Researcher: The target is a DUF5615 family PIN-like protein from Longimicrobium sp.: MRVLLDEQIDQRLRKRFGDEFEVRAVLEVGWAGLKNGALLRAAEREYDVFVTMDRGIPHQQNIPNFQLGIVVVRAKSNRFVDLSLLVPQIEAALRVSKPGTVVYASADGPA

The starting nanobody, numbered sequentially along its chain, is: QVQLQESGGGLVQPGGSLRLSCTASESLSSFKRMGWYRQISGKERELVARIFIAQDYKDYSDSVKGRFTITRDNTKNTVYLQMNSLKRGDTAVYYCNALRRLEGGSEDIWGQGTQVTVSS

Here is the predicted structure of the unmutated complex.
Amino acid sequence: MRVLLDEQIDQRLRKRFGDEFEVRAVLEVGWAGLKNGALLRAAEREYDVFVTMDRGIPHQQNIPNFQLGIVVVRAKSNRFVDLSLLVPQIEAALRVSKPGTVVYASADGPA
Amino acid sequence: QVQLQESGGGLVQPGGSLRLSCTASESLSSFKRMGWYRQISGKERELVARIFIAQDYKDYSDSVKGRFTITRDNTKNTVYLQMNSLKRGDTAVYYCNALRRLEGGSEDIWGQGTQVTVSS
């Protein structure tokens, strides 16, 4: 499963996922600054799931029209220590993600 | 140079069945998705069925749900379309498609097409 982390997510998180996940970041692939619509259209051709902390994306974009799963992370902050505590919940969300759907990952589990 | 080899088309009576095969020249793990599109004469190419490889997620057009089934065999690098309860409206050229992942991008790969004709 190939996963793209949004730019607000600390890139060090890439290394914290299990081997079943090939994780890359928006910053390392040179897509920083793309508008959400353009970013999702680029990502859907190469990636299976897009991971973001932007809670607005599910309301701003017609997610069912994308060939991409969306995981929205609801963390205490975007700091590495806070995101690292949620890796198990993010992985659980990744495993149930489907194209054109949104799954939330938080301390309370996927929703 | 990835190639898709299609087989299984032909002539069948209404209510009959056919199974289409699409064999890739490389591992199915190289693809984000594989699937079948069809072109009915005088119309644009339309999605029939697809499978998203990493998520094992299958998606069907409304016109074929319950009648067609997409499956895969990873050991043979092959995707199948089982077509049951065929109707005259299913007459079309059927194309295998795969979205191949690259290091920085992707490419669509198309089969040459196979004719399916439903006629009494």
């Amino acid at each position: 499963m190939r996963v793209l982390l949004d730019e607000q997510i600390d890139q060090r998180l890439r290394k914290r996922f299990g081997d079943e996940f090939e994780v890359r970041a928006v910053l390392e692939v040179g897509w920083a600054g793309l508008k959400n619509g353009a970013l999702l259209r680029a990502a859907e051709r190469e990636y299976d799931v897009f991971v973001t902390m932007d809670r607005g994306i599910p309301h701003q974009q017609n997610i069912p029209n994308f060939q991409l799963g969306i995981v929205v992370v609801r963390a205490k902050s975007n700091r590495f220590v806070d995101l690292s505590l949620l890796v198990p919940q993010i992985e659980a969300a990744l495993r149930v993600s489907k194209p054109g759907t949104v799954v939330y990952a938080s301390a309370d589990g996927p929703a | 140079q990835v190639q898709l080899q299609e087989s299984g088309g032909g002539l069948v009576q209404p209510g009959g069945s056919l199974r289409l095969s699409c064999t890739a020249s490389e591992s199915l793990s190289s693809f984000k998705r594989m699937g079948w599109y069809r072109q009915i004469s005088g119309k644009e190419r339309e999605l029939v069925a697809r499978i998203f490889i990493a998520q094992d997620y299958k998606d069907y057009s409304d016109s074929v749900k319950g009648r067609f089934t997409i499956t895969r065999d990873n050991t043979k690098n092959t995707v199948y379309l089982q077509m049951n309860s065929l109707k005259r409206g299913d007459t079309a050229v059927y194309y295998c498609n795969a979205l191949r992942r690259l290091e920085g991008g992707s490419e669509d790969i198309w089969g040459q097409g196979t004719q399916v004709t439903v006629s009494s």

Modeller: All structures and effects on binding here are computed predictions, not measurements.

Researcher: The first mutant is S to A at position 106, in the binder's CDR3. The serine rests against target R45 and hydrogen-bonds to it. What happens?

Modeller: Computed binding goes up, and the edit is carried forward. A106 still lies against R45 and hydrogen-bonds to it through the backbone, so the hydroxyl seems dispensable. Binder Q55 also gains a backbone hydrogen bond to target K98.

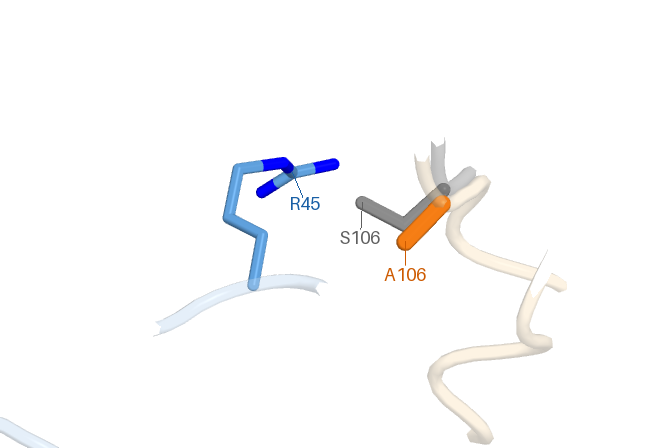
S to A at position 106 beside target R45, with the old side chain gray, the new one orange and target residues blue. Here and below, any dashes link polar atoms that lie close in one sampled model; only those that persist from model to model count as bonds in the text.

Researcher: On that design, what about Y to H at position 57? This CDR2 tyrosine lies against target K98 and P99.

Modeller: Computed binding stays about level, so the tyrosine stays. Histidine touches both residues, suggesting that a smaller flat ring can cover this loop.

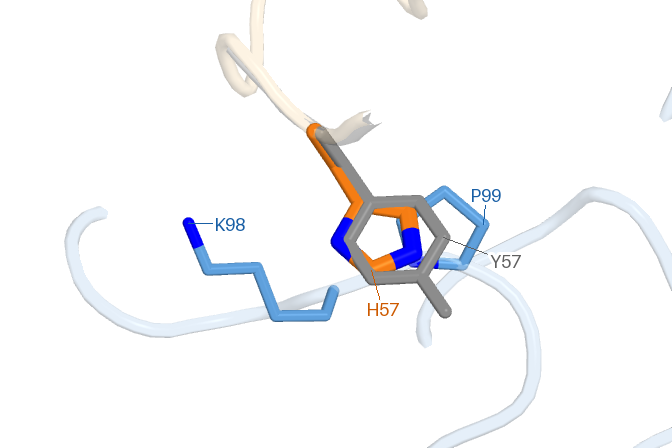
Y to H at position 57, with target K98 and P99.

Researcher: And G to P at position 104, where the CDR3 glycine only grazes target E46?

Modeller: Computed binding drops sharply. Proline sits against E46, but binder K32 and A54 lose contact with target R45 and M1, and binder R33 ends up near the similarly positive R45. Proline's constrained backbone may reshape the loop and unsettle the wider interface.

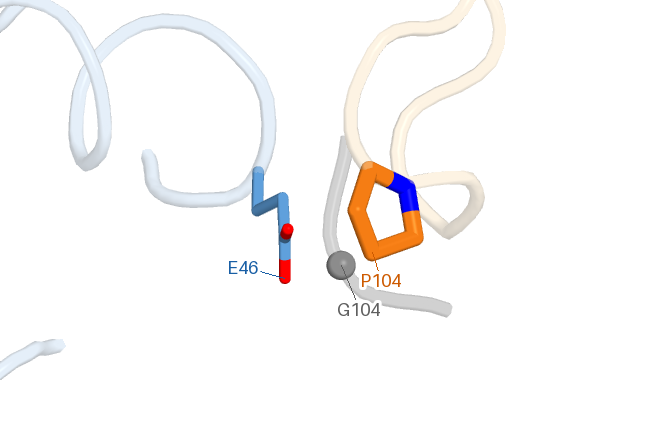
G to P at position 104, with target E46 and the old binder laid onto the new pose.

Researcher: In CDR2, F52 nestles against target Q67 and P99. How does F to L at position 52 fare?

Modeller: It takes computed binding far down. Leucine reaches both residues, yet binder K32 loses its side-on contact with target E44, and A54 leaves M1. A new salt bridge from K32 to target D48 does not compensate. The flat ring may help seat the neighbouring residues.

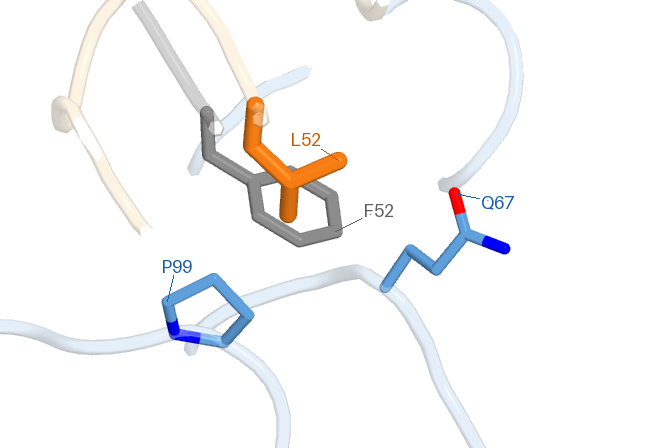
F to L at position 52, with target Q67 and P99.

Researcher: What about L to F at position 99 of the binder? This CDR3 leucine leans on target R45.

Modeller: Computed binding falls steeply. The mutant cannot be placed reliably on the target, so there are no new contacts to interpret. The ring may be too bulky for the space beside R45.

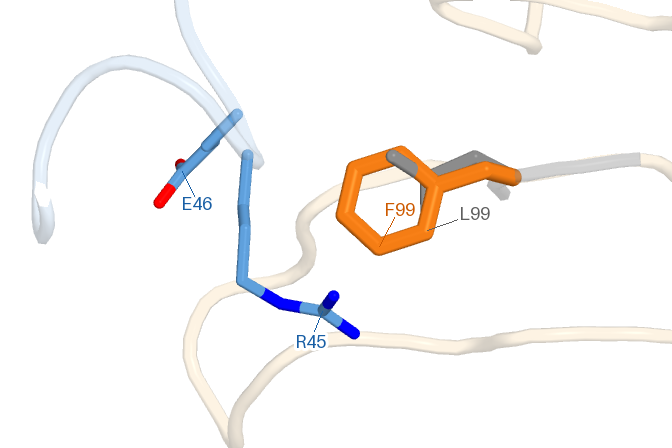
L to F at position 99, laid onto the earlier design's pose, with target R45 and E46.

Researcher: Next is Q to N at position 55, in CDR2. The glutamine hydrogen-bonds to target D48's backbone, touches P99, and bonds to K98 through its own backbone.

Modeller: Computed binding goes down. Asparagine trades all of that for a hydrogen bond to target S97's backbone. It has the same amide but is one carbon shorter, probably too short to reach D48.

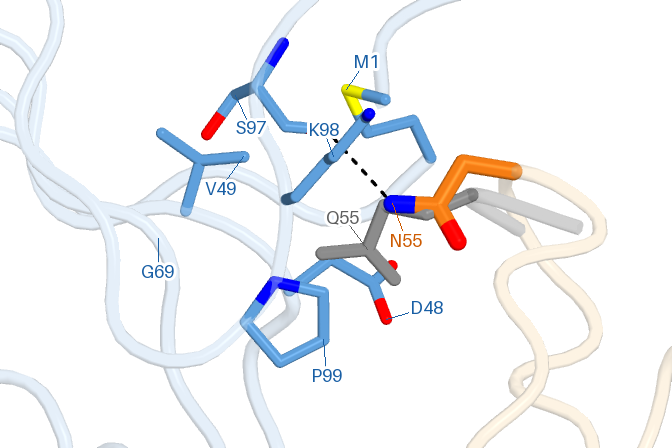
Q to N at position 55, with target residues including D48, S97, K98 and P99.

Researcher: How about Y to I at position 57, replacing the ring that covers target K98 and P99?

Modeller: That lowers computed binding. Isoleucine touches only K98, and binder Q55 loses its hydrogen bonds to D48 and K98. A branched chain seems a poor substitute for a flat face against proline.

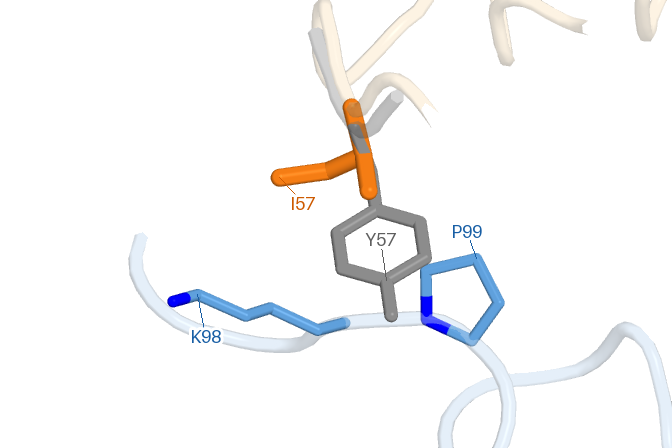
Y to I at position 57, with target K98 and P99.

Researcher: And F to S at position 52, in place of the ring against target Q67 and P99?

Modeller: Computed binding declines. Serine only brushes P99, and although binder R50 now meets Q67, binder K32 and R33 lose contacts with it. Serine is probably too small to fill the site, but the contacts do not explain why it costs less than leucine.

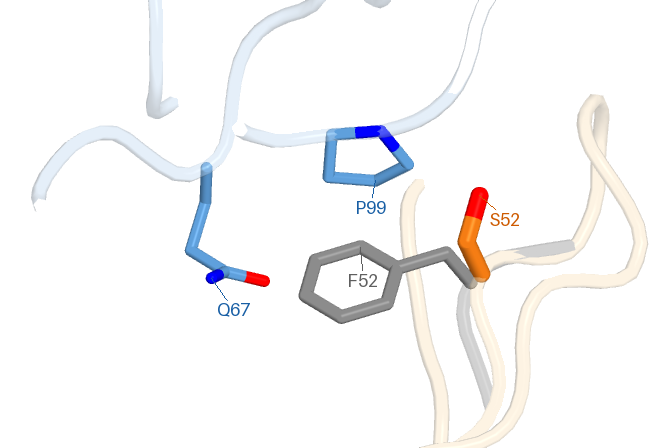
F to S at position 52, with target Q67 and P99.

Researcher: What does F to V at position 52 do to that same Q67 and P99 patch?

Modeller: There is a large drop in computed binding. Valine keeps only P99, and binder K32 no longer lies against target E44, R45 and Q67, though it again pairs with D48. Hydrophobicity alone appears insufficient here.

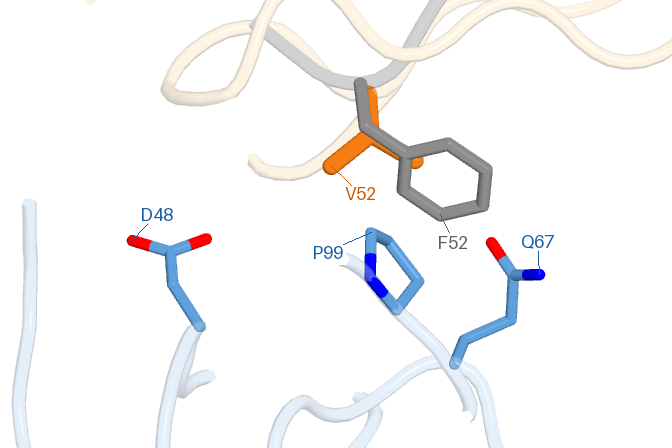
F to V at position 52, with target D48, Q67 and P99.

Researcher: Consider R to N at position 101, in CDR3. The arginine forms a salt bridge with target D48 and a hydrogen bond to E46's backbone, while lying against the positive R2.

Modeller: Computed binding goes down. Asparagine hydrogen-bonds to R2 and touches E46, but the salt bridge is gone. Pairing with D48 probably outweighs any repulsion from R2.

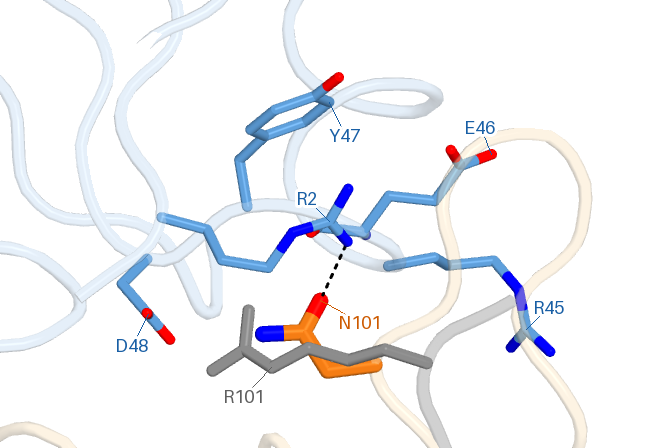
R to N at position 101, with target residues including R2, E46 and D48.

Researcher: And G to H at position 105? This CDR3 glycine's backbone hydrogen-bonds to target E46.

Modeller: Computed binding hardly moves, so the edit is not kept. Histidine makes the same backbone bond, and binder G104 adds one to E46. The main chain seems to do the work here.

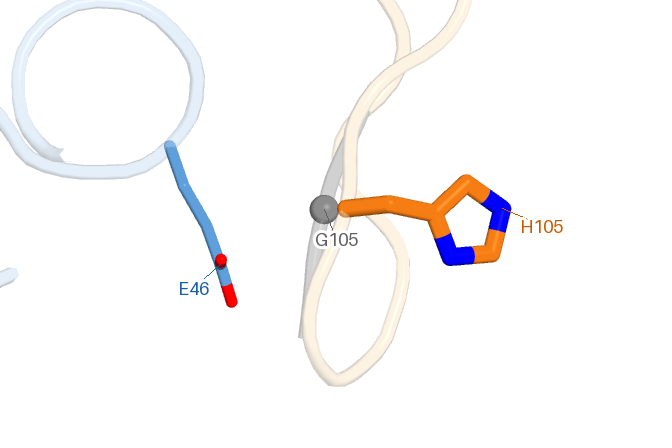
G to H at position 105, with target E46.

Researcher: What about Y to F at position 57, removing the hydroxyl from the ring on target K98 and P99?

Modeller: Computed binding is essentially unchanged, and tyrosine remains. Phenylalanine keeps both contacts, so the ring appears to matter more than the hydroxyl. Binder Q55 loses its backbone bond to K98, which suggests that bond is not decisive.

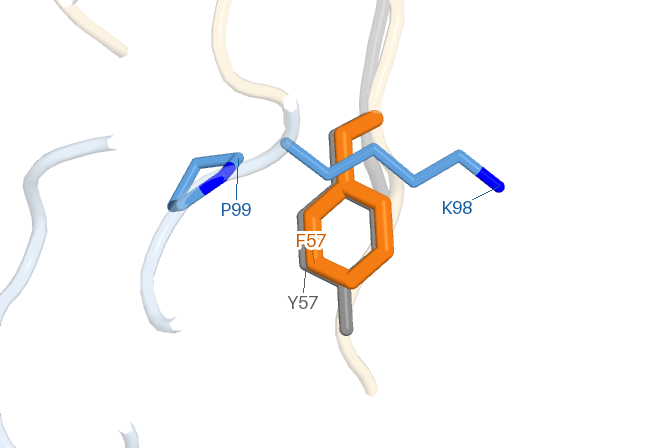
Y to F at position 57, with target K98 and P99.

Researcher: Then G to D at position 104, where glycine just skims target E46?

Modeller: It leaves computed binding about where it was, and is not adopted. Aspartate puts a negative charge near E46, while binder E103 gains a backbone hydrogen bond to target R24. The two may offset each other, or both may matter little.

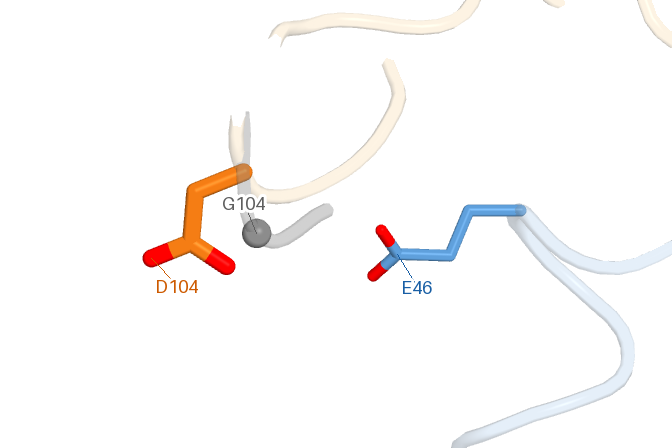
G to D at position 104, with target E46.

Researcher: How does Y to G at position 57 fare, taking away the side chain that meets target K98 and P99?

Modeller: Computed binding plunges. Glycine makes no lasting contact, the binder shifts on the target, and its A54 leaves target M1. The ring probably helps hold CDR2 in place.

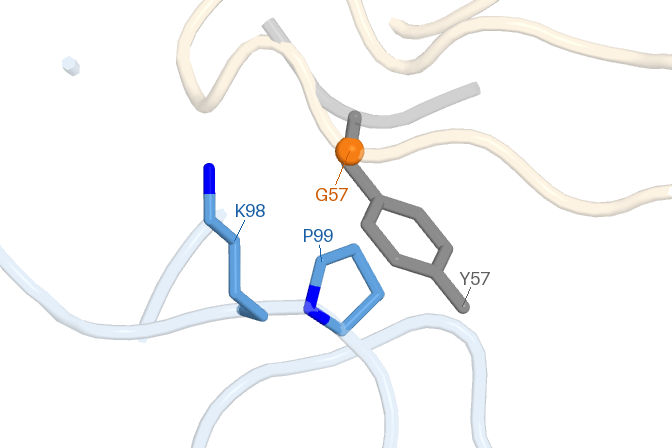
Y to G at position 57, with target K98 and P99.

Researcher: And G to Y at position 104, again at the glycine that grazes target E46?

Modeller: Computed binding rises, and this mutant, which also carries A106, becomes the best design so far. Tyrosine only brushes target R24 and E46. Binder E103 gains the backbone bond to R24, but it did so with aspartate too, so the contacts do not explain the gain.

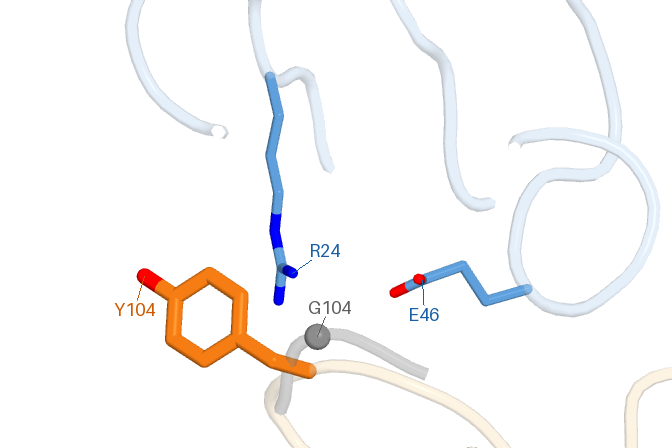
G to Y at position 104, with target R24 and E46.

Researcher: On that design, what about Q to F at position 55? The glutamine touches target D48 and P99 and hydrogen-bonds to D48's backbone and to K98.

Modeller: Computed binding goes down. Phenylalanine touches more of the target, namely M1, D48, V49, S97, K98 and P99, but makes neither hydrogen bond. As with asparagine, losing the bond to D48's backbone may be the cost, and broader contact does not repay it.

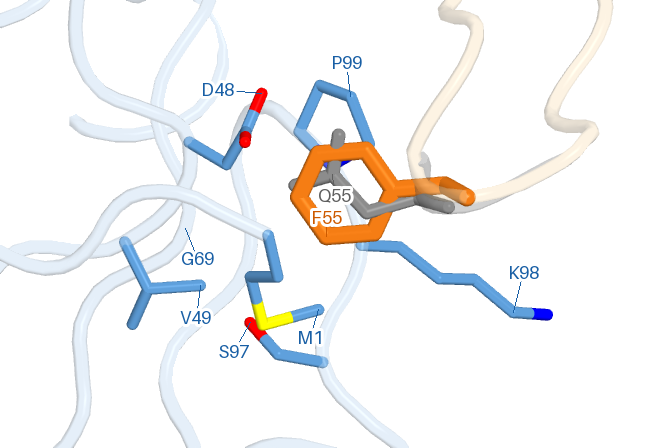
Q to F at position 55, with target residues including M1, D48, V49, S97, K98 and P99.

Researcher: And Y to R at position 57, in place of the ring against target K98 and P99?

Modeller: Computed binding falls a long way. Arginine touches P99 and hydrogen-bonds to its backbone but loses K98, while binder K32 and A54 lose contacts with target Q67 and M1. A flexible, positive chain probably suits this lysine-bearing loop poorly.

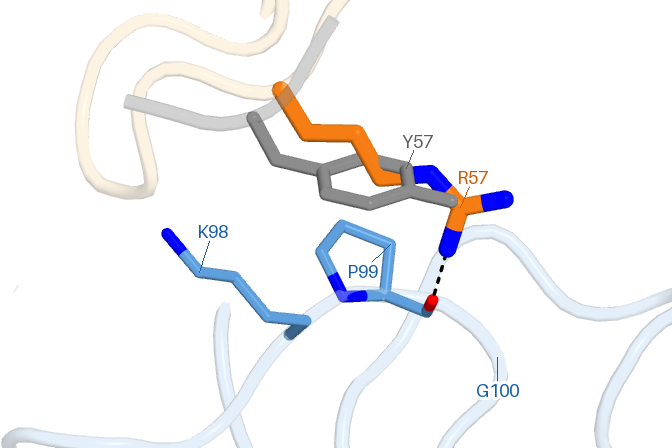
Y to R at position 57, with target K98, P99 and G100.

Researcher: What about L to W at binder position 99, where leucine rests on target R45?

Modeller: It sends computed binding steeply down, with no dependable placement on the target. Together with phenylalanine, this suggests there is little room for an aromatic ring here.

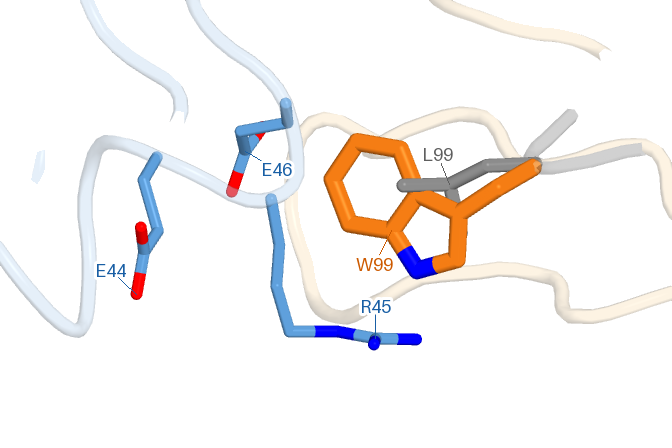
L to W at position 99, laid onto the earlier design's pose, with target E44, R45 and E46.

Researcher: Which design is best overall?

Modeller: The one with S to A at position 106 and G to Y at position 104. Its computed binding is far above the start's, and its interface is confidently predicted. Its sequence is: QVQLQESGGGLVQPGGSLRLSCTASESLSSFKRMGWYRQISGKERELVARIFIAQDYKDYSDSVKGRFTITRDNTKNTVYLQMNSLKRGDTAVYYCNALRRLEYGAEDIWGQGTQVTVSS

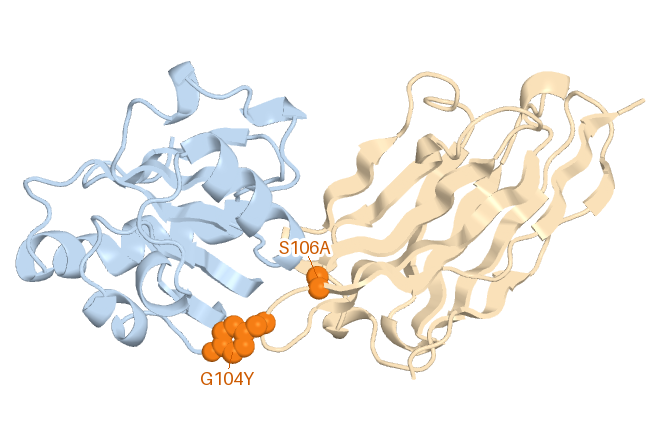
The final complex, with the target pale blue, the binder pale orange and the side chains that differ from the start as orange spheres.

Researcher: So what does this target want from a binder?

Modeller: In CDR2, the predictions favor flat rings around target P99: phenylalanine at binder position 52, and tyrosine, phenylalanine or histidine at 57. They favor glutamine at 55, reaching target D48's backbone. Binder K32 and R33 also hydrogen-bond to the target, both at Q67, though neither is varied here.

In CDR3, they favor arginine at 101 to pair with target D48, and leucine at 99 and alanine at 106 against target R45, which also forms a salt bridge with binder D108. Tyrosine is preferred at 104 for unclear reasons, and 105 accepts glycine or histidine. They argue against non-aromatic residues at 52 and 57, aromatic bulk at 99, proline at 104, and giving up the polar contacts that 55 and 101 make with D48.